# A minibinder against SsrA-binding protein

The binder covers a surface of SsrA-binding protein, from the Terrabacteria group, made up of a short helix, the neighboring strands and a long C-terminal helix. Exposed hydrophobic side chains lie there among charged ones.

Target sequence: MTSTRSAAATAETNGRQRDRVVTTNRRAFHDYLVVDSVEAGLALTGTEIKSIREGKVTISEAYARIDNNELWLVGSHVSPYSHGNRANHDPDRPRKLLVHKRQLRDLRVNIEQKGMTLVPLRLVLRRGRAKVDIGIVRGKKLYDKREASAERQSRRDVERALRDRD

Starting binder, 88 residues: NKLLERFLQLKNNFEFAEVDDDDEDDDFDEMLEEVESKNFKSEDDAFEDLNFALVDFRKSAKRKGKKAGKKKFIKLMKAFLKKFEKNQ

Backbone model:
């Protein structure tokens, strides 16, 4: 029955039909503490979406900012589309992120009052449309002795959580 | 276990509902099932993937007008730890 495992692996691959993850910013979780996230649409040209469908996009150097009551993704790179005798896009242009007005107001509070930074965590395709998970993050501290105290606190929290909520 | 310490720091940095909703949660069950198919090459892989799973977990709860449940997150964290150890 060795072929049963092959069928199970195929079924697992098909279980992600709703979203296709195109690229991730894995280093964000090492560079920052992620406090929350917001899903945003991404306004793209026809050549940009084609390049993104081919996976030719990077977001690891990108961040989001609010400018004139709009949310913008800055520092993303979308390679020129390979079949573009037509006018191609600027690979590094700022790109508009699409969020609801309420979400924009909340993001502004996080930036201006709480000192948070906005970084892209992941770009996905949902039914052919690009969506970006924008992380609300803050920097990590670089102190060795405070880290030791945080580890002891974490250990106590483990004991409490496991004992109380098993 | 260094991975467990990193996961606990992650847990301590977010607000979770102290009492989980007892309702059926197909999205959460799917997240748990997906853990079984993962192949963690390193602690960093497992940590990064748990972070993305947490993003998805919190997003799913927000969509339902709820705060993410503490017990469900702990269950997810334990599944990641078990799978990481199995992959070693």
């Amino acid at each position: 029955m060795t072929s049963t495992r092959s069928a199970a692996a195929t079924a697992e691959t098909n279980g992600r039909q709703r979203d296709r993850v195109v690229t991730t910013n894995r280093r964000a979780f090492h560079d920052y503490l992620v406090v929350d996230s917001v899903e945003a649409g991404l306004a793209l040209t026809g050549t940009e979406i084609k390049s993104i469908r081919e996976g030719k996009v990077t977001i690891s150097e990108a961040y989001a900012r609010i400018d004139n009551n709009e949310l913008w993704l800055v520092g993303s790179h979308v390679s020129p589309y390979s079949h573009g005798n037509r006018a191609n896009h600027d690979p590094d242009r700022p790109r508009k992120l699409l969020v609801h007005k309420r979400q924009l107001r909340d993001l502004r509070v996080n930036i201006e009052q709480k000192g948070m930074t906005l970084v892209p965590l992941r770009l996905v395709l949902r039914r052919g449309r690009a969506k970006v998970d924008i992380g609300i993050v803050r920097g990590k501290k670089l102190y060795d002795k405070r880290e030791a105290s945080a580890e002891r606190q974490s250990r106590r929290d483990v004991e409490r959580a496991l004992r109380d909520r098993d | 276990n260094k991975l467990l310490e990193r996961f606990l720091q992650l847990k301590n940095n977010f607000e979770f509902a102290e009492v989980d909703d007892d309702d059926e949660d197909d999205d959460f069950d799917e997240m748990l099932e997906e853990v079984e198919s993962k192949n963690f090459k390193s602690e960093d892989d497992a940590f990064e993937d748990l972070n993305f799973a947490l993003v998805d977990f919190r997003k799913s709860a927000k969509r339902k007008g709820k705060k993410a449940g503490k017990k469900k997150f702990i269950k997810l964290m334990k599944a990641f730890l078990k799978k990481f150890e199995k992959n070693q």

All structures and binding effects here are computed, and none has been tested experimentally. Mutations are always in the binder, and each round builds on the best design so far and is compared with it.

## Helix 3 and its neighbors

Round 1 makes Lys59Gln and Phe84Tyr. Lys59 forms salt bridges with target Glu39 and Asp133, close to Arg122 and Arg126; Phe84 has no lasting contact. The variant is predicted to bind about as tightly and is set aside. Gln59 hydrogen-bonds to target Ser37, and Tyr84 stays clear. Losing the charge may remove attraction and repulsion together.

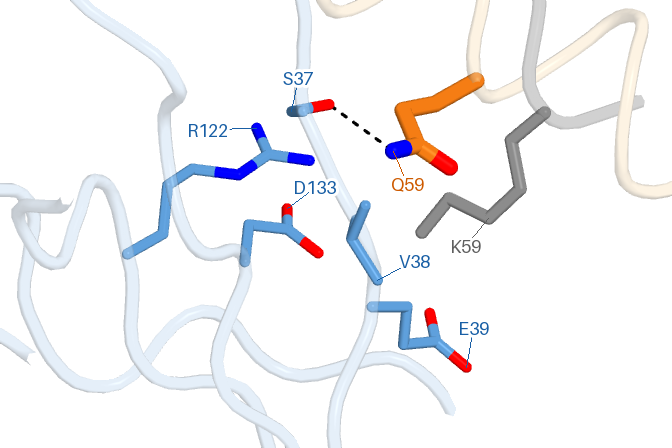
Lys59Gln near target Ser37, Glu39, Arg122 and Asp133, with the old side chain gray, the new one orange and target residues blue. In every panel, a dashed line is a polar contact in that particular model; a bond that most other predictions lack is treated as absent in the text.

Round 2 pairs Phe47Ser with Lys59Arg. Phe47 rests against target Phe29 and His30, while Lys59 has its salt bridges. Modeled affinity seems to stay about where it was, and neither is kept. Arg59 preserves both bridges and Ser47 loses contact, suggesting that the ring at 47 is dispensable here.

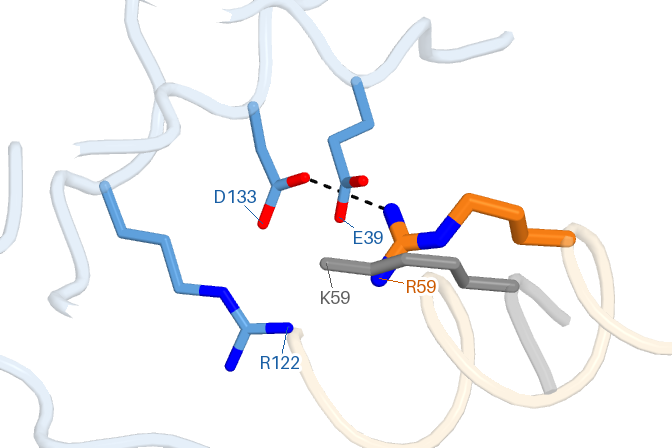
Lys59Arg beside target Glu39, Arg122 and Asp133.

Round 3 brings Gln9Arg and Asn51Lys. Gln9 has no persistent partner, and Asn51 lies against target Phe29. The binder is expected to hold the target far less firmly. No reliable placement emerges, so contacts cannot explain the loss.

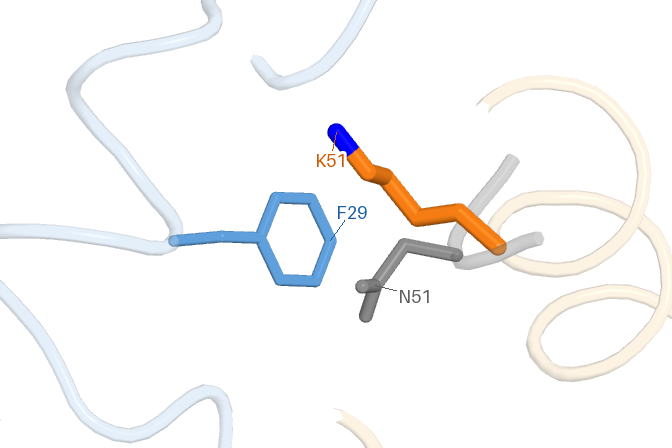
Asn51Lys next to target Phe29.

Round 4 tries Phe52Leu and Lys78Leu. Phe52 contacts target Thr24, Phe29 and Arg122, and Lys78 leans on Leu162. The pair is predicted to roughly preserve affinity and is not adopted. Leu52 keeps only target Phe29, while Leu78 reaches Ala161 as well as Leu162, possibly offsetting that loss.

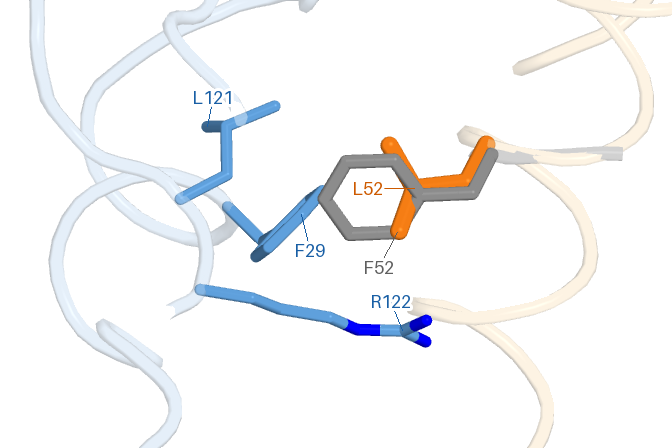
Phe52Leu with target Phe29, Leu121 and Arg122, the old binder overlaid on the new pose.

## Helix 1, the following loop and the target's strands

Round 5 combines Leu8Phe and Arg58Tyr. Leu8 sits on target Ser154 and Val158; Arg58 hydrogen-bonds to the Val35 backbone and pairs with Asp36. The variant probably binds worse, by prediction. Its pose is uncertain, though tyrosine cannot supply arginine's charge, which may matter.

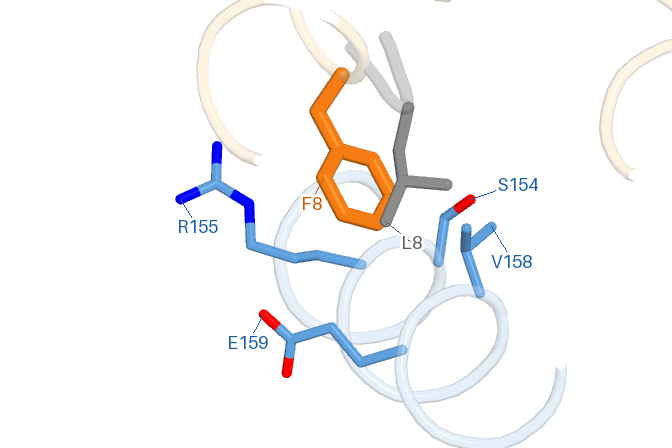
Leu8Phe near target Ser154, Arg155, Val158 and Glu159.

Round 6 makes Phe14Ser and Phe52Pro. Phe14 covers target Val34 and Val35, and Phe52 meets Thr24, Phe29 and Arg122. This variant is computed to bind far less tightly. It has no dependable pose. Two aromatic contacts go at once, and proline may also disrupt helix 3.

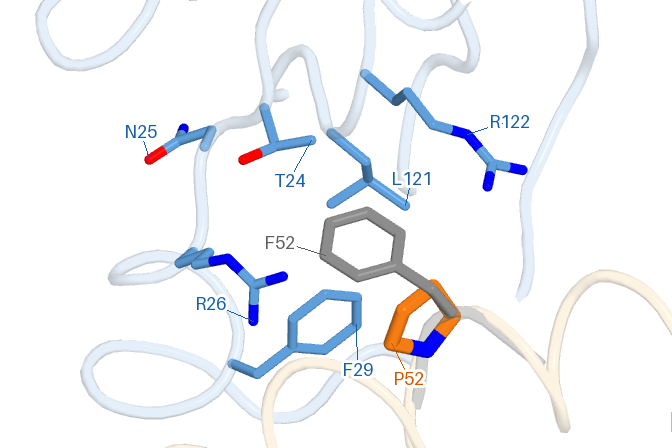
Phe52Pro near target Thr24, Phe29 and Arg122, the variant overlaid on the earlier pose.

Round 7 introduces Leu8Trp and Phe14Tyr, replacing the leucine on target Ser154 and Val158 and the ring on Val34 and Val35. Predicted affinity comes out much higher, and both carry forward in the new best design so far. Trp8 extends its contacts to target Arg155. Tyr14 lies against target Leu33 and Val34 and hydrogen-bonds to the Val34 backbone. Its hydroxyl plausibly anchors the loop to the strand, but the credit cannot be divided between the mutations.

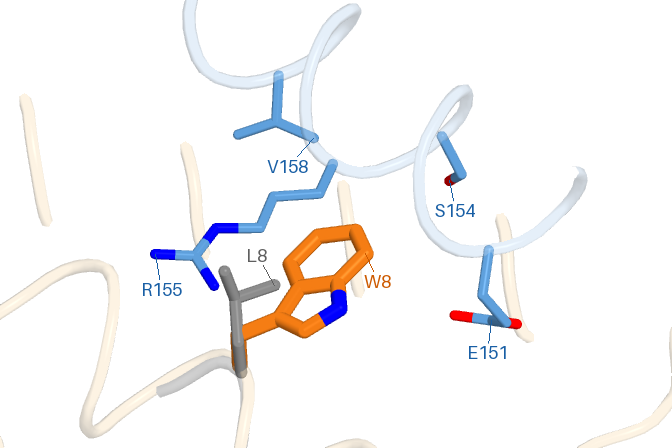
Leu8Trp with target Glu151, Ser154, Arg155 and Val158, the old binder overlaid on the new pose.

Round 8 tests Glu34Leu and Arg58Gln. The binder's Glu34 grazes target Arg18, and Arg58 hydrogen-bonds to the Val35 backbone. In the model, the binder holds on far less firmly. Neither new residue keeps a contact, the pose moves, and Tyr14 leaves target Leu33. Glutamine may be too short to replace arginine's backbone bond.

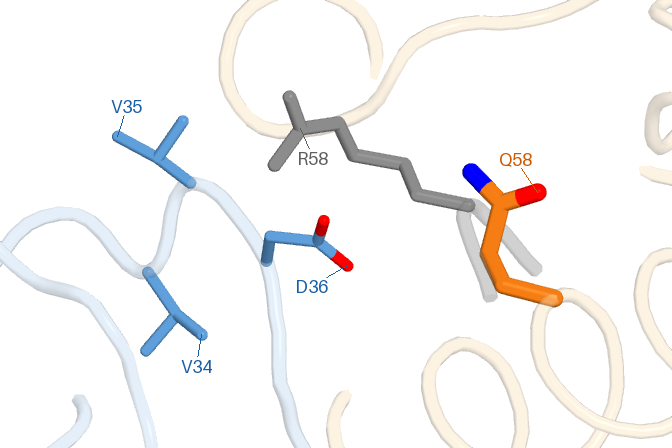
Arg58Gln beside target Val34, Val35 and Asp36.

## Along the target's long helix

Round 9 makes Asn12Tyr and Lys82Met. Asn12 brushes target Tyr143 and Glu151; Lys82 contacts Leu162 and forms a salt bridge with Asp166. The pair is predicted to reduce affinity sharply. Methionine cannot keep that bridge, but without a trustworthy pose the cause remains open.

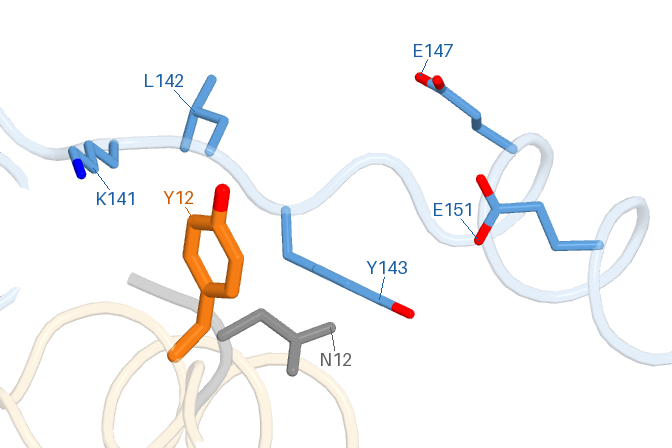
Asn12Tyr near target Tyr143, Glu147 and Glu151.

Round 10 pairs Glu5Leu with Arg58Met. Glu5 forms a salt bridge with target Arg155, and Arg58 bonds to the Val35 backbone. The variant is expected to bind much worse. Leu5 finds no regular partner, and Met58 only skims target Val34 and Val35. Two polar links vanish with little packing in return, a likely reason.

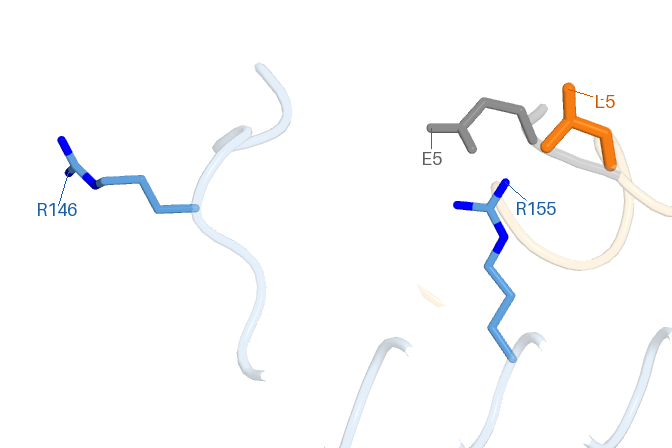
Glu5Leu near target Arg146 and Arg155.

Round 11 combines Glu5Leu with Phe47Ile, replacing the partner of target Arg155 and the ring on Phe29 and His30. This variant is modeled as binding far less tightly. The binder shifts, Leu5 settles on target Glu151, and Ile47 loses contact. Since serine was tolerated at 47 and both Leu5 variants fare badly, suspicion falls on the lost salt bridge, though Glu5Leu is never tried alone.

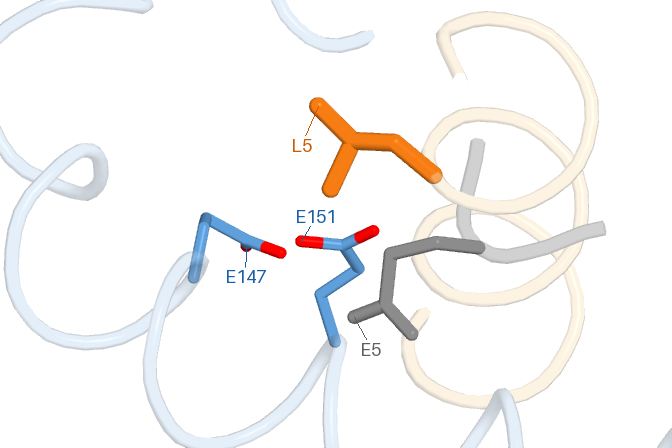
Glu5Leu with target Glu147 and Glu151, the old binder overlaid on the new pose.

## Around target Phe29 and across the interface

Round 12 makes Trp8Ile and Glu48Ile. Trp8 spans target Ser154, Arg155 and Val158. Glu48 lies against target Arg26 and His30, with a salt bridge to the first and a hydrogen bond to the second. Computed affinity appears higher, and both join the best design so far.

Ile48 packs against target Arg26 and Phe29, while binder Asp44 picks up a salt bridge to Arg26. Ile8 touches only target Arg155, and binder Lys11 and Asn12 now hydrogen-bond to Ser154. Covering Phe29 with a hydrophobic side chain while a neighbor supplies the charge may explain the gain, although either mutation could be responsible.

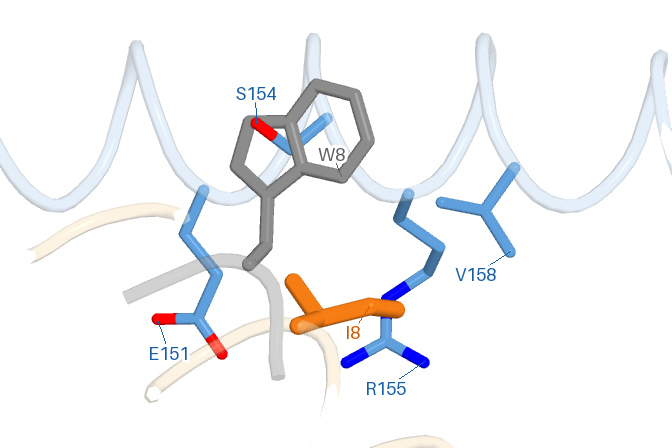
Trp8Ile beside target Glu151, Ser154, Arg155 and Val158.

Round 13 tries Phe52Leu with Lys59Gln. Phe52 now contacts target Phe29, Leu121 and Arg122; Lys59 pairs with Asp36 and hydrogen-bonds to the side chain and backbone of Ser37. The binder is predicted to hold the target less firmly. Leu52 trades target Leu121 for Thr24, and Gln59 keeps only a bond to Ser37. Each appeared in an earlier neutral pair, so their cost may depend on the changed surroundings or on their combination.

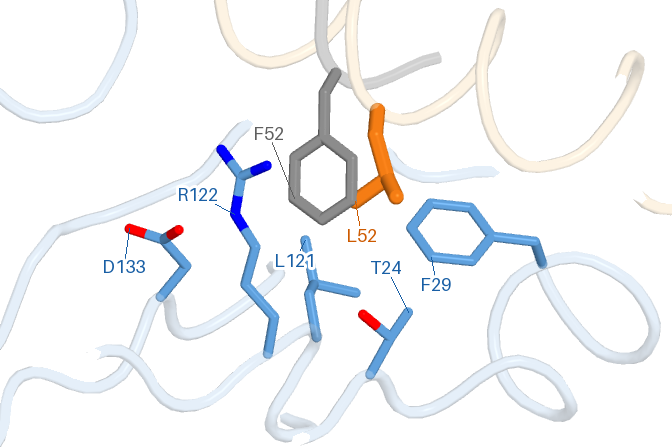
Phe52Leu among target Thr24, Phe29, Leu121 and Arg122.

Round 14 brings Asp45Phe and Phe52Ile. Asp45 forms a salt bridge with target Arg26, and Phe52 sits against Phe29, Leu121 and Arg122. The pair is predicted to cut affinity heavily. No credible pose results; the lost charge and a β-branched replacement for the ring are both possible causes.

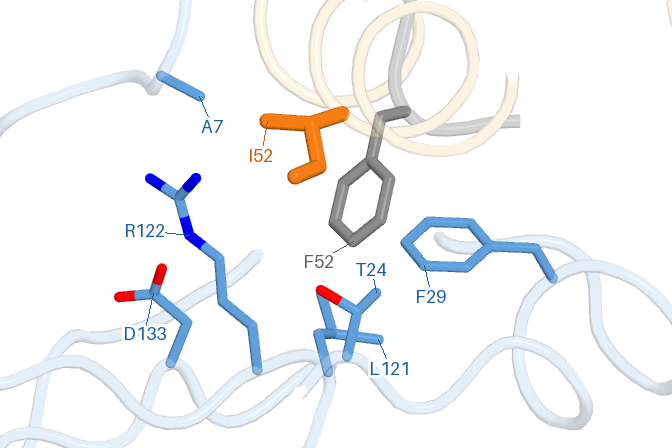
Phe52Ile near target Thr24, Phe29, Leu121 and Arg122.

Round 15 makes Arg6Tyr and Tyr14Phe. Arg6 hydrogen-bonds to target His30, while Tyr14 contacts Leu33 and bonds to the Val34 backbone. The model suggests much worse binding. Tyr6 rests against target His30, Phe14 loses its hold, and the pose changes. This fits an anchoring role for the Tyr14 hydroxyl, though the lost Arg6 bond may contribute.

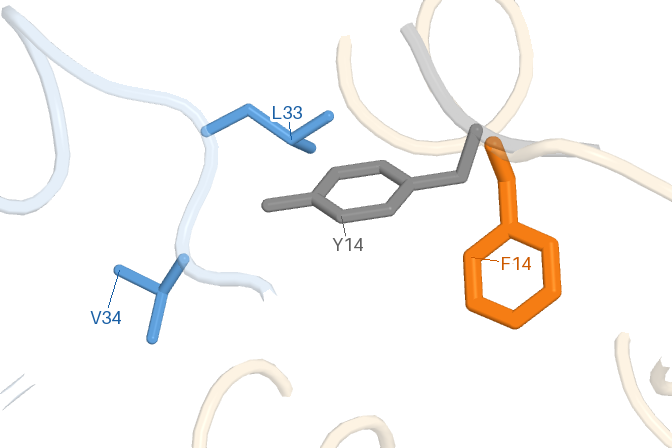
Tyr14Phe beside target Leu33 and Val34.

Round 16 tests Asn12Ala and Lys78Leu. Asn12 hydrogen-bonds to target Ser154; Lys78 touches Leu162 and bonds to the backbones of Ala161 and Asp164. The variant is predicted to bind about as tightly and is not kept. Ala12 nestles against target Ala150 and Glu151, Leu78 retains Leu162, and binder Lys11 gains a salt bridge to Asp157. These contacts may compensate for the lost hydrogen bonds.

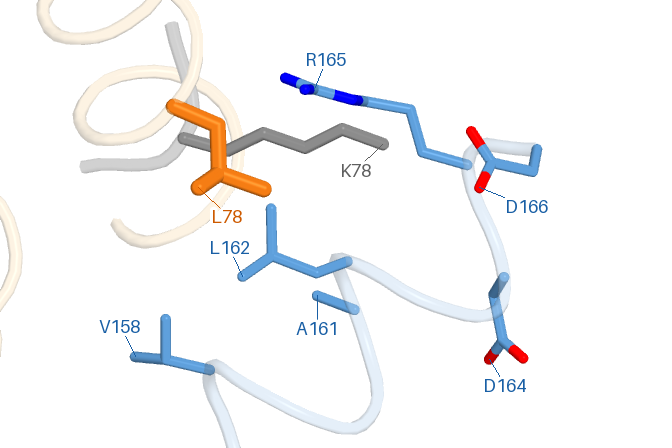
Lys78Leu near target Ala161, Leu162 and Asp164.

## The whole interface

The best design overall comes from round 12 and differs from the start by Leu8Ile, Phe14Tyr and Glu48Ile. It is predicted to bind far better than the starting binder, with a confidently modeled interface.

Final binder: NKLLERFIQLKNNYEFAEVDDDDEDDDFDEMLEEVESKNFKSEDDAFIDLNFALVDFRKSAKRKGKKAGKKKFIKLMKAFLKKFEKNQ

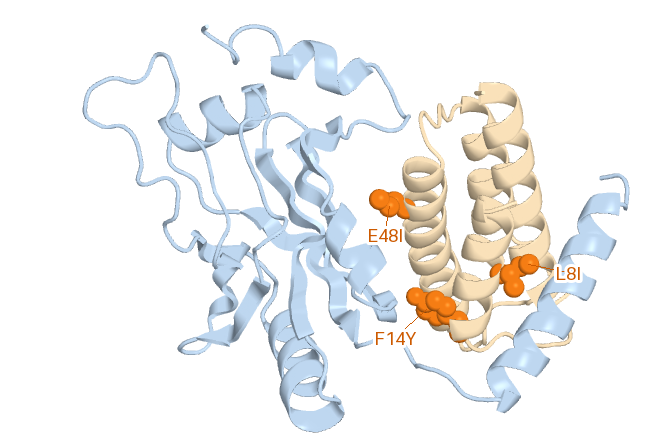
The final complex, with the target pale blue, the binder pale orange and side chains that differ from the start as orange spheres.

Mutations always come in pairs, so preferences at single positions are inferences. Around target Phe29, the predictions favor hydrophobic cover from binder Ile48 and Phe52, with acidic residues at 44 and 45 facing target Arg26. Along the target's strand from Leu33 to Ser37, they favor packing combined with backbone hydrogen bonds, supplied by tyrosine at 14, arginine at 58 and lysine at 59.

On the target's long helix, binder Leu4, Ile74, Met77 and Leu81 provide nonpolar cover for Val158 and Leu162. Position 8 accommodates tryptophan or isoleucine, so bulk alone does not seem decisive, and 78 tolerates lysine or leucine.

The predictions argue against removing the Tyr14 hydroxyl, replacing Arg58 with an uncharged residue, exchanging Glu5 for leucine, or putting proline or isoleucine at 52. They favor hydrophobic side chains where the target offers a nonpolar surface, with the neighboring polar anchors left in place.